# Binder substitutions against an ESAT-6-like protein

The target was a bacterial ESAT-6-like protein.

Target sequence: MASNTVQVNYDEMTTIIKSMKSEQSEILQLTRQTKSKVDALHNNQWIGDAANKFDNEMAQRILPGMNRVASALGSAADCAQKIVNTIRDADEGTKSFFSNLG

Starting binder sequence: DLSDALRELADFLRENGLDEEAEAIEEAIESSEDDDDSSELVEAFLDAAEAFLAMKIRALSRKLSPSDLRSLLTFVRIVISFFAAYSAYIARSR

In silico complex, binder last:
């Protein structure tokens, strides 16, 4: 029955989306941990040209990039949730119409 | 190991039709063996990750697929593995 199959698929998709959001939070936590380790190097007085190059790469490219990946994952999860809701509503309308024809 | 996580990403990208991005990852691994600079590996990862996400967001906007969602969840776990490996690498490098 298409109704049962549709319900299982949308429940599975919602579970996957929830997992994506939970794991996105873990990615943000890892990004903060990385920044914290960079800050700890400064507190231990690592200085010099290599330290300055590393700091510049972390501040200008790597940490912002990690944040951008996390944000994009959040956007993907939000987009998927909206589309699941829209398709689920449309599919329920089609199912109702089919049942009335029955 | 950062290189192991990157090879996993490259394999995943090929499964998803991003062969050029997978080749770029493999080139970054090879180049990093010539100098001691992990930043090149991380930047290659981030660039490829953004390309993959842009592709999947575009695909989802056209048609929702459970396969696309499962692929995204697998990708999230690859990102977690790589970020965890990188965080550990920073600690060892000091």
């Amino acid at each position: 029955m298409a109704s049962n199959t549709v319900q299982v698929n949308y429940d599975e998709m919602t579970t996957i989306i929830k997992s994506m959001k939970s794991e996105q939070s873990e990615i943000l936590q890892l990004t903060r941990q990385t920044k914290s380790k960079v800050d700890a190097l400064h507190n231990n007085q690592w200085i010099g040209d290599a330290a300055n190059k590393f700091d510049n790469e972390m501040a200008q490219r790597i940490l912002p990039g990690m944040n951008r990946v996390a944000s994009a994952l959040g956007s993907a999860a939000d987009c998927a949730q909206k589309i699941v809701n829209t398709i689920r509503d449309a599919d329920e309308g089609t199912k109702s119409f089919f049942s009335n024809l029955g | 190991d950062l290189s192991d996580a990157l090879r996993e990403l490259a394999d995943f990208l090929r499964e998803n039709g991003l062969d050029e991005e997978a080749e770029a990852i493999e080139e970054a691994i090879e180049s990093s063996e010539d100098d001691d600079d992990s930043s090149e590996l991380v930047e290659a990862f981030l660039d490829a990750a953004e390309a993959f996400l842009a592709m999947k967001i575009r695909a989802l906007s056209r048609k929702l697929s459970p396969s696309d969602l499962r692929s995204l969840l697998t990708f999230v776990r690859i990102v977690i593995s790589f970020f965890a490996a990188y965080s550990a690498y920073i600690a060892r490098s000091r």

All structures and outcomes here were computed by a model, and none was measured experimentally.

## Step 1: D to H at position 37, V to L at position 79

These binder substitutions were predicted to be deleterious, so the starting design remained the template. Loop residue D37 had sat near the like-charged target E57; histidine removed that repulsion but found no stable partner. In helix 4, L79 met target I27 and V69 as valine had, while binder F75 lost target L73.

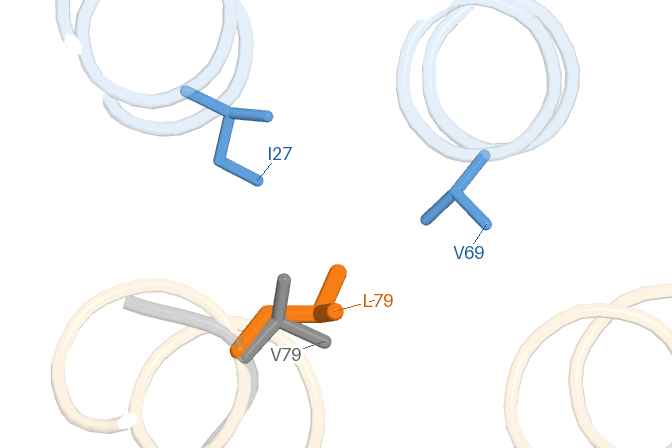
V to L at position 79 beside target I27 and V69, with the old side chain gray, the new one orange and target residues blue. The close-ups each come from a single predicted structure, whose polar contacts are dashed; some don't hold up in repeat predictions, and the text doesn't count them.

## Step 2: L to M at position 64, R to Y at position 77

Predicted affinity was far lower, and the template was kept. Loop residue L64 had nestled against target M13, A80, I83, V84 and I87, and R77 in helix 4 had formed a salt bridge with target E23. The variant could not be placed reliably, leaving the cause uncertain, though tyrosine cannot supply arginine's charge.

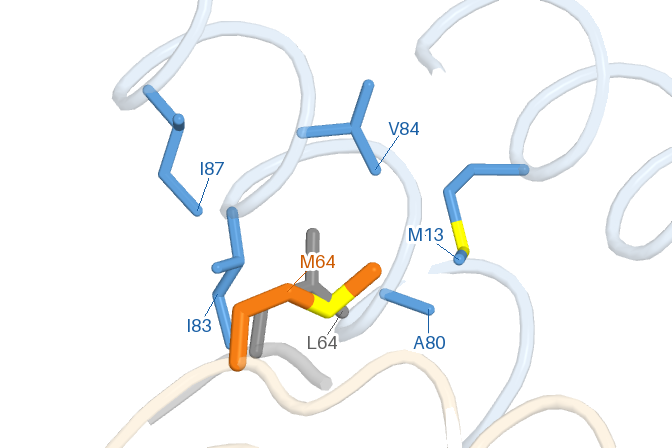
L to M at position 64, with target M13, A80, I83, V84 and I87.

## Step 3: E to L at position 43, L to I at position 64

This pair was predicted to be beneficial and became the template. In helix 3, L43 gave up glutamate's salt bridge with target R61 but lay against both R61 and I62. I64 retained target M13, A80 and I83, losing V84 and I87. Added nonpolar packing at 43 may have helped, but neither substitution was tested alone.

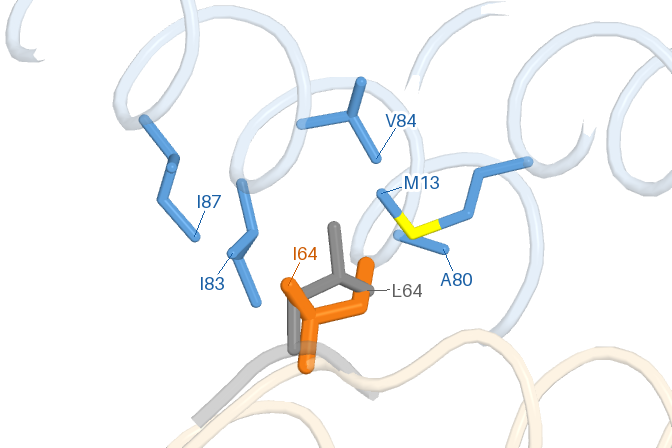
L to I at position 64, with target M13, A80, I83, V84 and I87.

## Step 4: S to K at position 61, S to L at position 87

Predicted affinity was higher, and both substitutions entered the template. K61 in helix 3 reached target C79, which serine had only grazed. In helix 4, L87 exchanged serine's hydrogen bonds to target K37 for packing against Q33 and T34. The longer side chains plausibly covered more surface, outweighing those bonds and one lost between binder S39 and target E57.

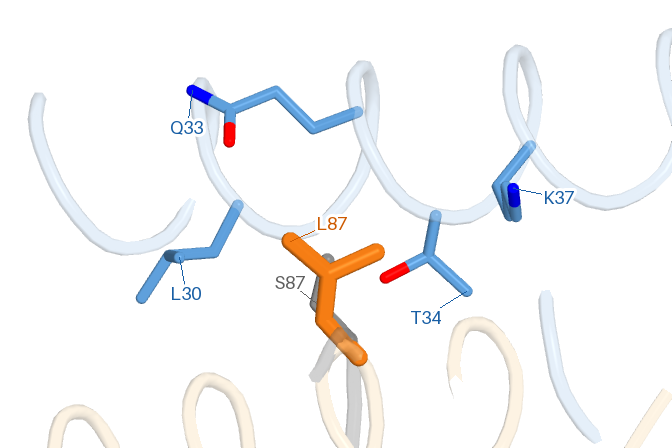
S to L at position 87, with target L30, Q33, T34 and K37.

## Step 5: V to I at position 42, P to L at position 66

The pair was predicted to be neutral and was not retained. I42 in helix 3 added target M66 to valine's contact with I62. In helix 4, L66 kept target M13 but swapped N9 for E12. Binder F75 lost target L73, possibly offsetting any gain.

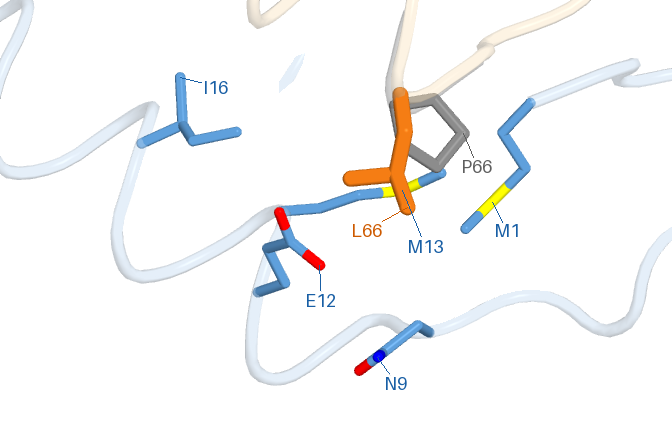
P to L at position 66, with target N9, E12, M13 and I16 among the residues drawn.

## Step 6: L to I at position 60, I to R at position 80

Predicted affinity was about the same, so the template stood. Position 60 in helix 3 only skimmed the target with either residue. In helix 4, R80 preserved isoleucine's packing on target E26 and I27 and formed a salt bridge with E23. Arginine's long aliphatic stem probably stood in for isoleucine.

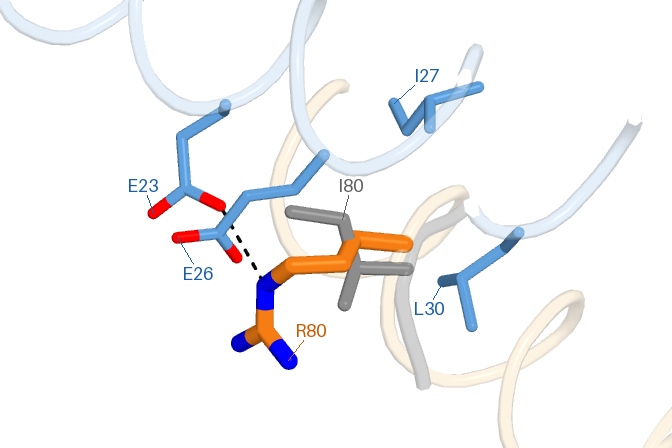
I to R at position 80, with target E23, E26, I27 and L30.

## Step 7: S to Y at position 39, L to M at position 72

These substitutions were predicted to be neutral and were set aside. In helix 3, S39 had touched only target E57; tyrosine also reached K53, F54 and I62 and hydrogen-bonded to the F54 backbone. M72 in helix 4 met target M20, as leucine had. The contacts did not explain why the broader footprint brought no gain.

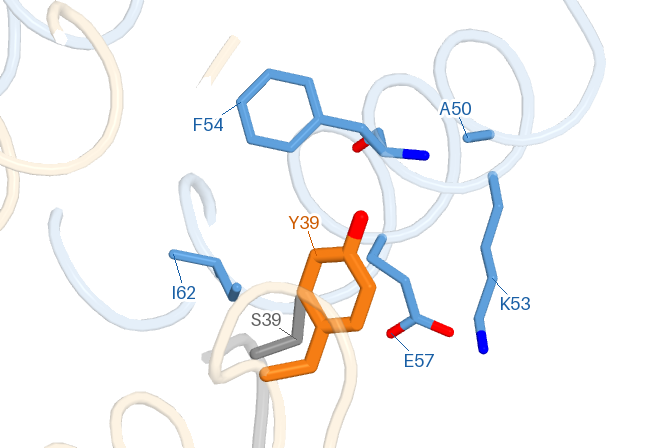
S to Y at position 39, with target A50, K53, F54, E57 and I62.

## Step 8: L to Y at position 69, V to T at position 79

This helix 4 pair was predicted to be strongly deleterious and was discarded. Y69 kept target M13 and I16 but traded I17 for E12. T79 left target I27 and V69 and hydrogen-bonded to E23, while binder R70 lost its salt bridge with target E12. Hydroxyl-bearing side chains at two hydrophobic sites may have shifted the helix.

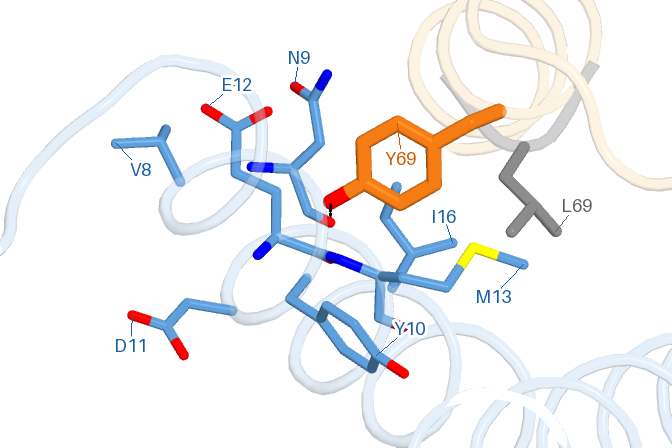
L to Y at position 69, with the old binder overlaid on the new pose, near target residues including E12, M13 and I16.

## Step 9: A to W at position 91, R to Y at position 94

Predicted affinity hardly changed, and neither substitution was kept. W91 in helix 4 rested on target K37, which alanine had just brushed. The terminal Y94 engaged target L41, W46 and F54, where arginine had only grazed L41. Binder I90 lost target F54, suggesting that packing was partly redistributed.

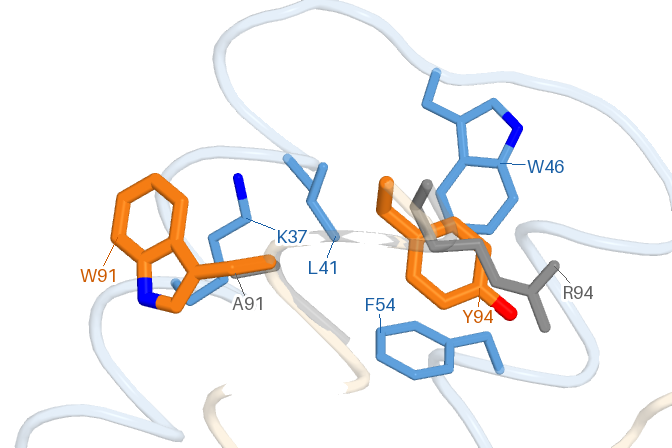
A to W at position 91 and R to Y at position 94, with target K37, L41, W46 and F54.

## Step 10: I to F at position 64, V to F at position 76

The two phenylalanines were predicted to be neutral, leaving the template unchanged. F64 kept target M13 and I83, lost A80 and gained V84 and I87. F76 in helix 4 added target M20 and Q24 to E23 and L73. Both rings seemed to be accommodated, though binder E50 and R77 lost packing on target R68 and E23, respectively.

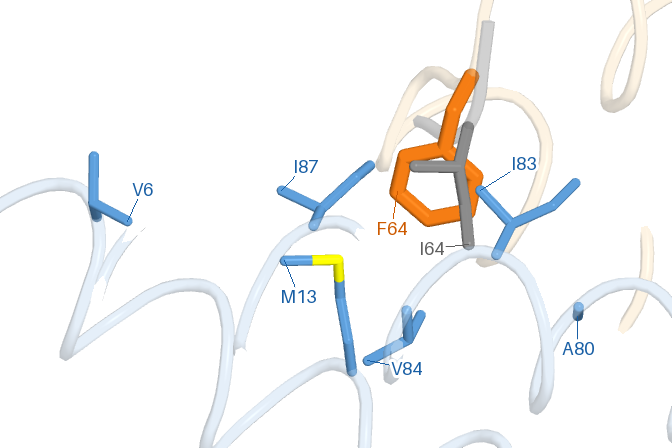
I to F at position 64, with target V6, M13, A80, I83, V84 and I87.

## Step 11: L to W at position 60, F to W at position 83

Predicted affinity was lower, and the template was retained. W60 pressed on target A76, A80 and I83, which leucine had scarcely reached. W83 in helix 4 kept target I27, L30 and M66 and hydrogen-bonded to T31. However, binder K61, I64 and V79 lost target C79, M13 and V69, respectively, suggesting that the bulky rings displaced their neighbors.

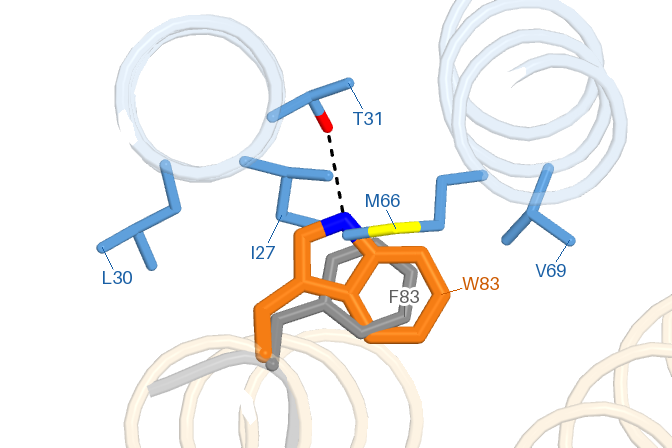
F to W at position 83, with target I27, L30, T31, M66 and V69.

## Step 12: A to M at position 49, L to Y at position 87

The variant had far lower predicted affinity and was dropped. M49 in helix 3 added target G65 to alanine's contact with V69, while Y87 met target Q33 and T34 as leucine had. Binder L43, E50 and L53 lost packing on target I62, R68 and L73, respectively. Methionine may have wedged helix 3 away, although tyrosine could also have contributed.

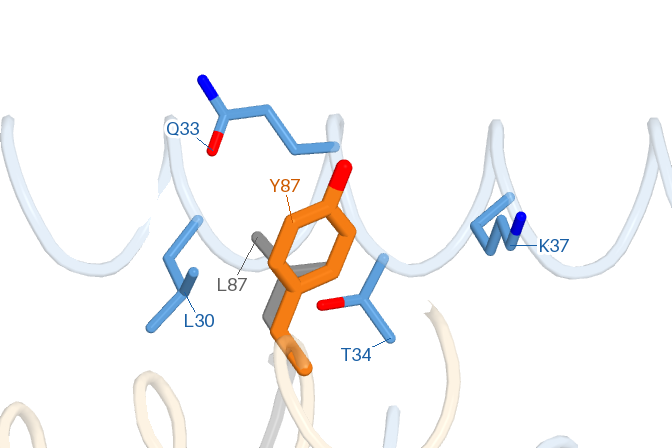
L to Y at position 87, with target L30, Q33, T34 and K37.

## Step 13: I to E at position 64, Y to F at position 86

These substitutions were predicted to be deleterious and were not adopted. E64 made no lasting contact, abandoning target M13, A80 and I83. F86 in helix 4 kept target T34, M58 and I62 and added M66. Placing a charge beside a hydrophobic patch seemed the likelier cause.

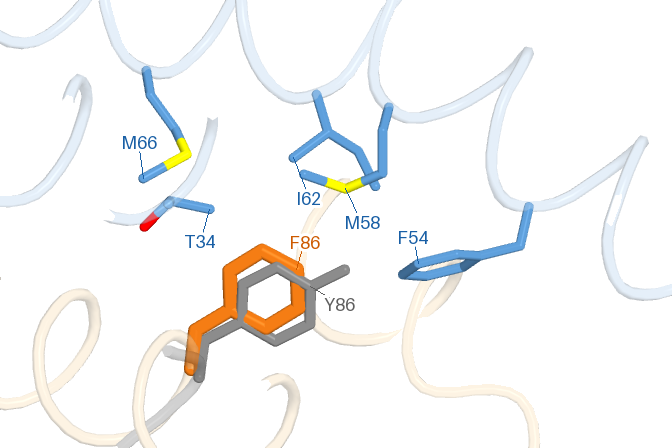
Y to F at position 86, with target T34, F54, M58, I62 and M66.

## Step 14: P to G at position 66, F to W at position 83

Predicted affinity was lower, so the template stayed. Glycine, lacking a side chain, lost proline's contact with target N9 and only brushed M13. W83 kept target L30 and M66 but exchanged I27 for I62, while binder V79 and A84 lost target V69 and L30. Either substitution could have loosened helix 4.

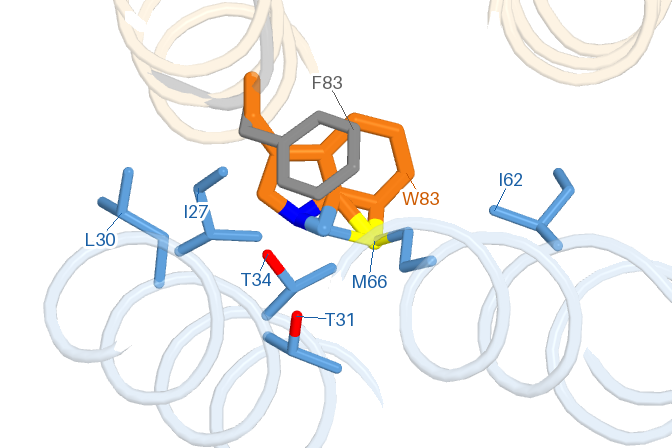
F to W at position 83, with target I27, L30, T31, T34, I62 and M66.

## Step 15: E to D at position 50, P to Y at position 66

This pair was predicted to be neutral and was not carried forward. In helix 3, the shorter D50 preserved the salt bridge with target R68 but not the packing. Y66 lay against target E12, M13 and I16 instead of N9 and M13, perhaps compensating for binder R70 losing its salt bridge with target E12.

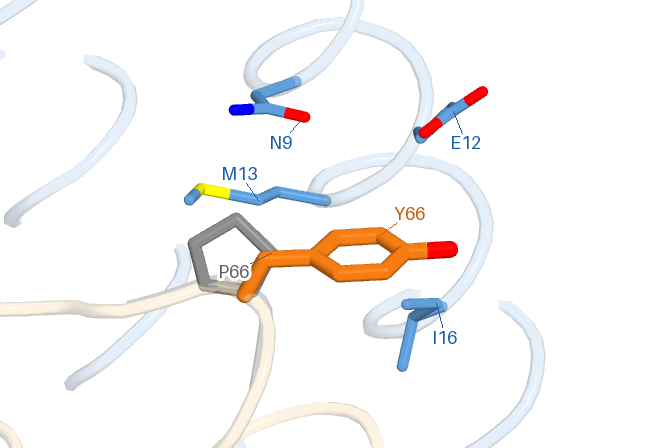
P to Y at position 66, with target N9, E12, M13 and I16.

## Step 16: I to V at position 64, F to W at position 83

The combination was predicted to be deleterious, and the template held. The smaller V64 touched target I83 and V84 but lost M13 and A80. W83 added target V69 to phenylalanine's contacts, while binder V79 and A84 again lost theirs with target V69 and L30. Every W83 variant had lower predicted affinity, implicating tryptophan, though it was never tested alone.

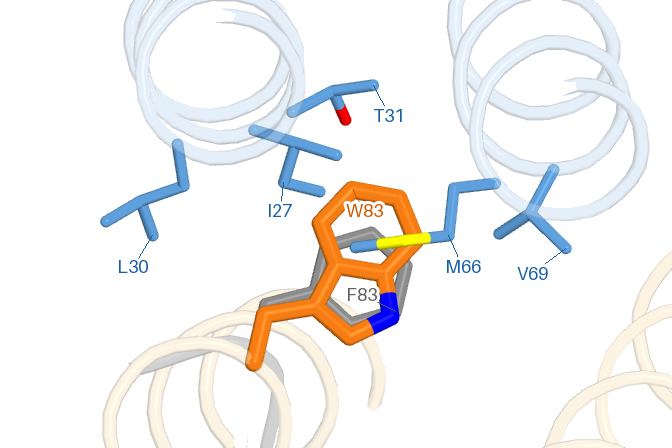
F to W at position 83, with target I27, L30, T31, M66 and V69.

## The final design

The best design came from step 4 and carried E to L at position 43, S to K at position 61, L to I at position 64 and S to L at position 87. Its predicted affinity was far higher than the starting design's, and its interface was modelled with confidence.

Final binder sequence: DLSDALRELADFLRENGLDEEAEAIEEAIESSEDDDDSSELVLAFLDAAEAFLAMKIRALKRKISPSDLRSLLTFVRIVISFFAAYLAYIARSR

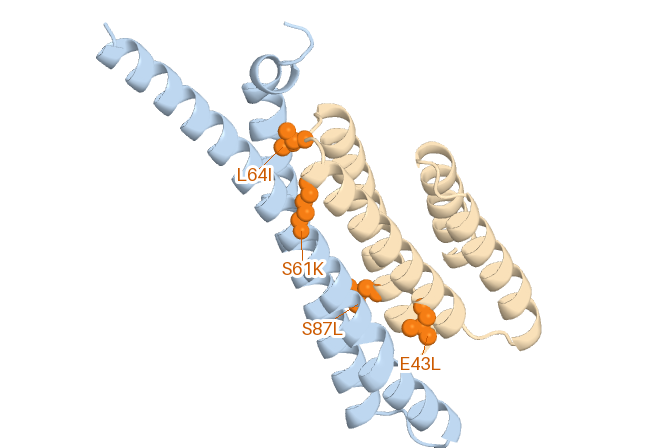
The final complex, with the target pale blue, the binder pale orange and the substituted side chains as orange spheres.

## What the predictions favored

The predictions favored a largely hydrophobic face across binder helices 3 and 4. Binder V42, L43, L46, A49 and L53 covered the target from R61 to L73, while L69, L73, V76, V79, F83 and Y86 ran from target M13 to T34. Position 64 suited a sizable nonpolar residue, and the best design paired lysine at 61 with leucine at 87. Binder E50, R70 and R77 supplied opposite charges to target R68, E12 and E23.

Positions 39, 91 and 94 tolerated aromatic residues without predicted gain. Because substitutions came in pairs, the warnings were tentative: the predictions disfavored tryptophan at 83, charge at 64, glycine at 66, added polarity at 69 and 79, and extra bulk at 49 and 87. New contacts often brought no predicted benefit when neighboring residues lost theirs.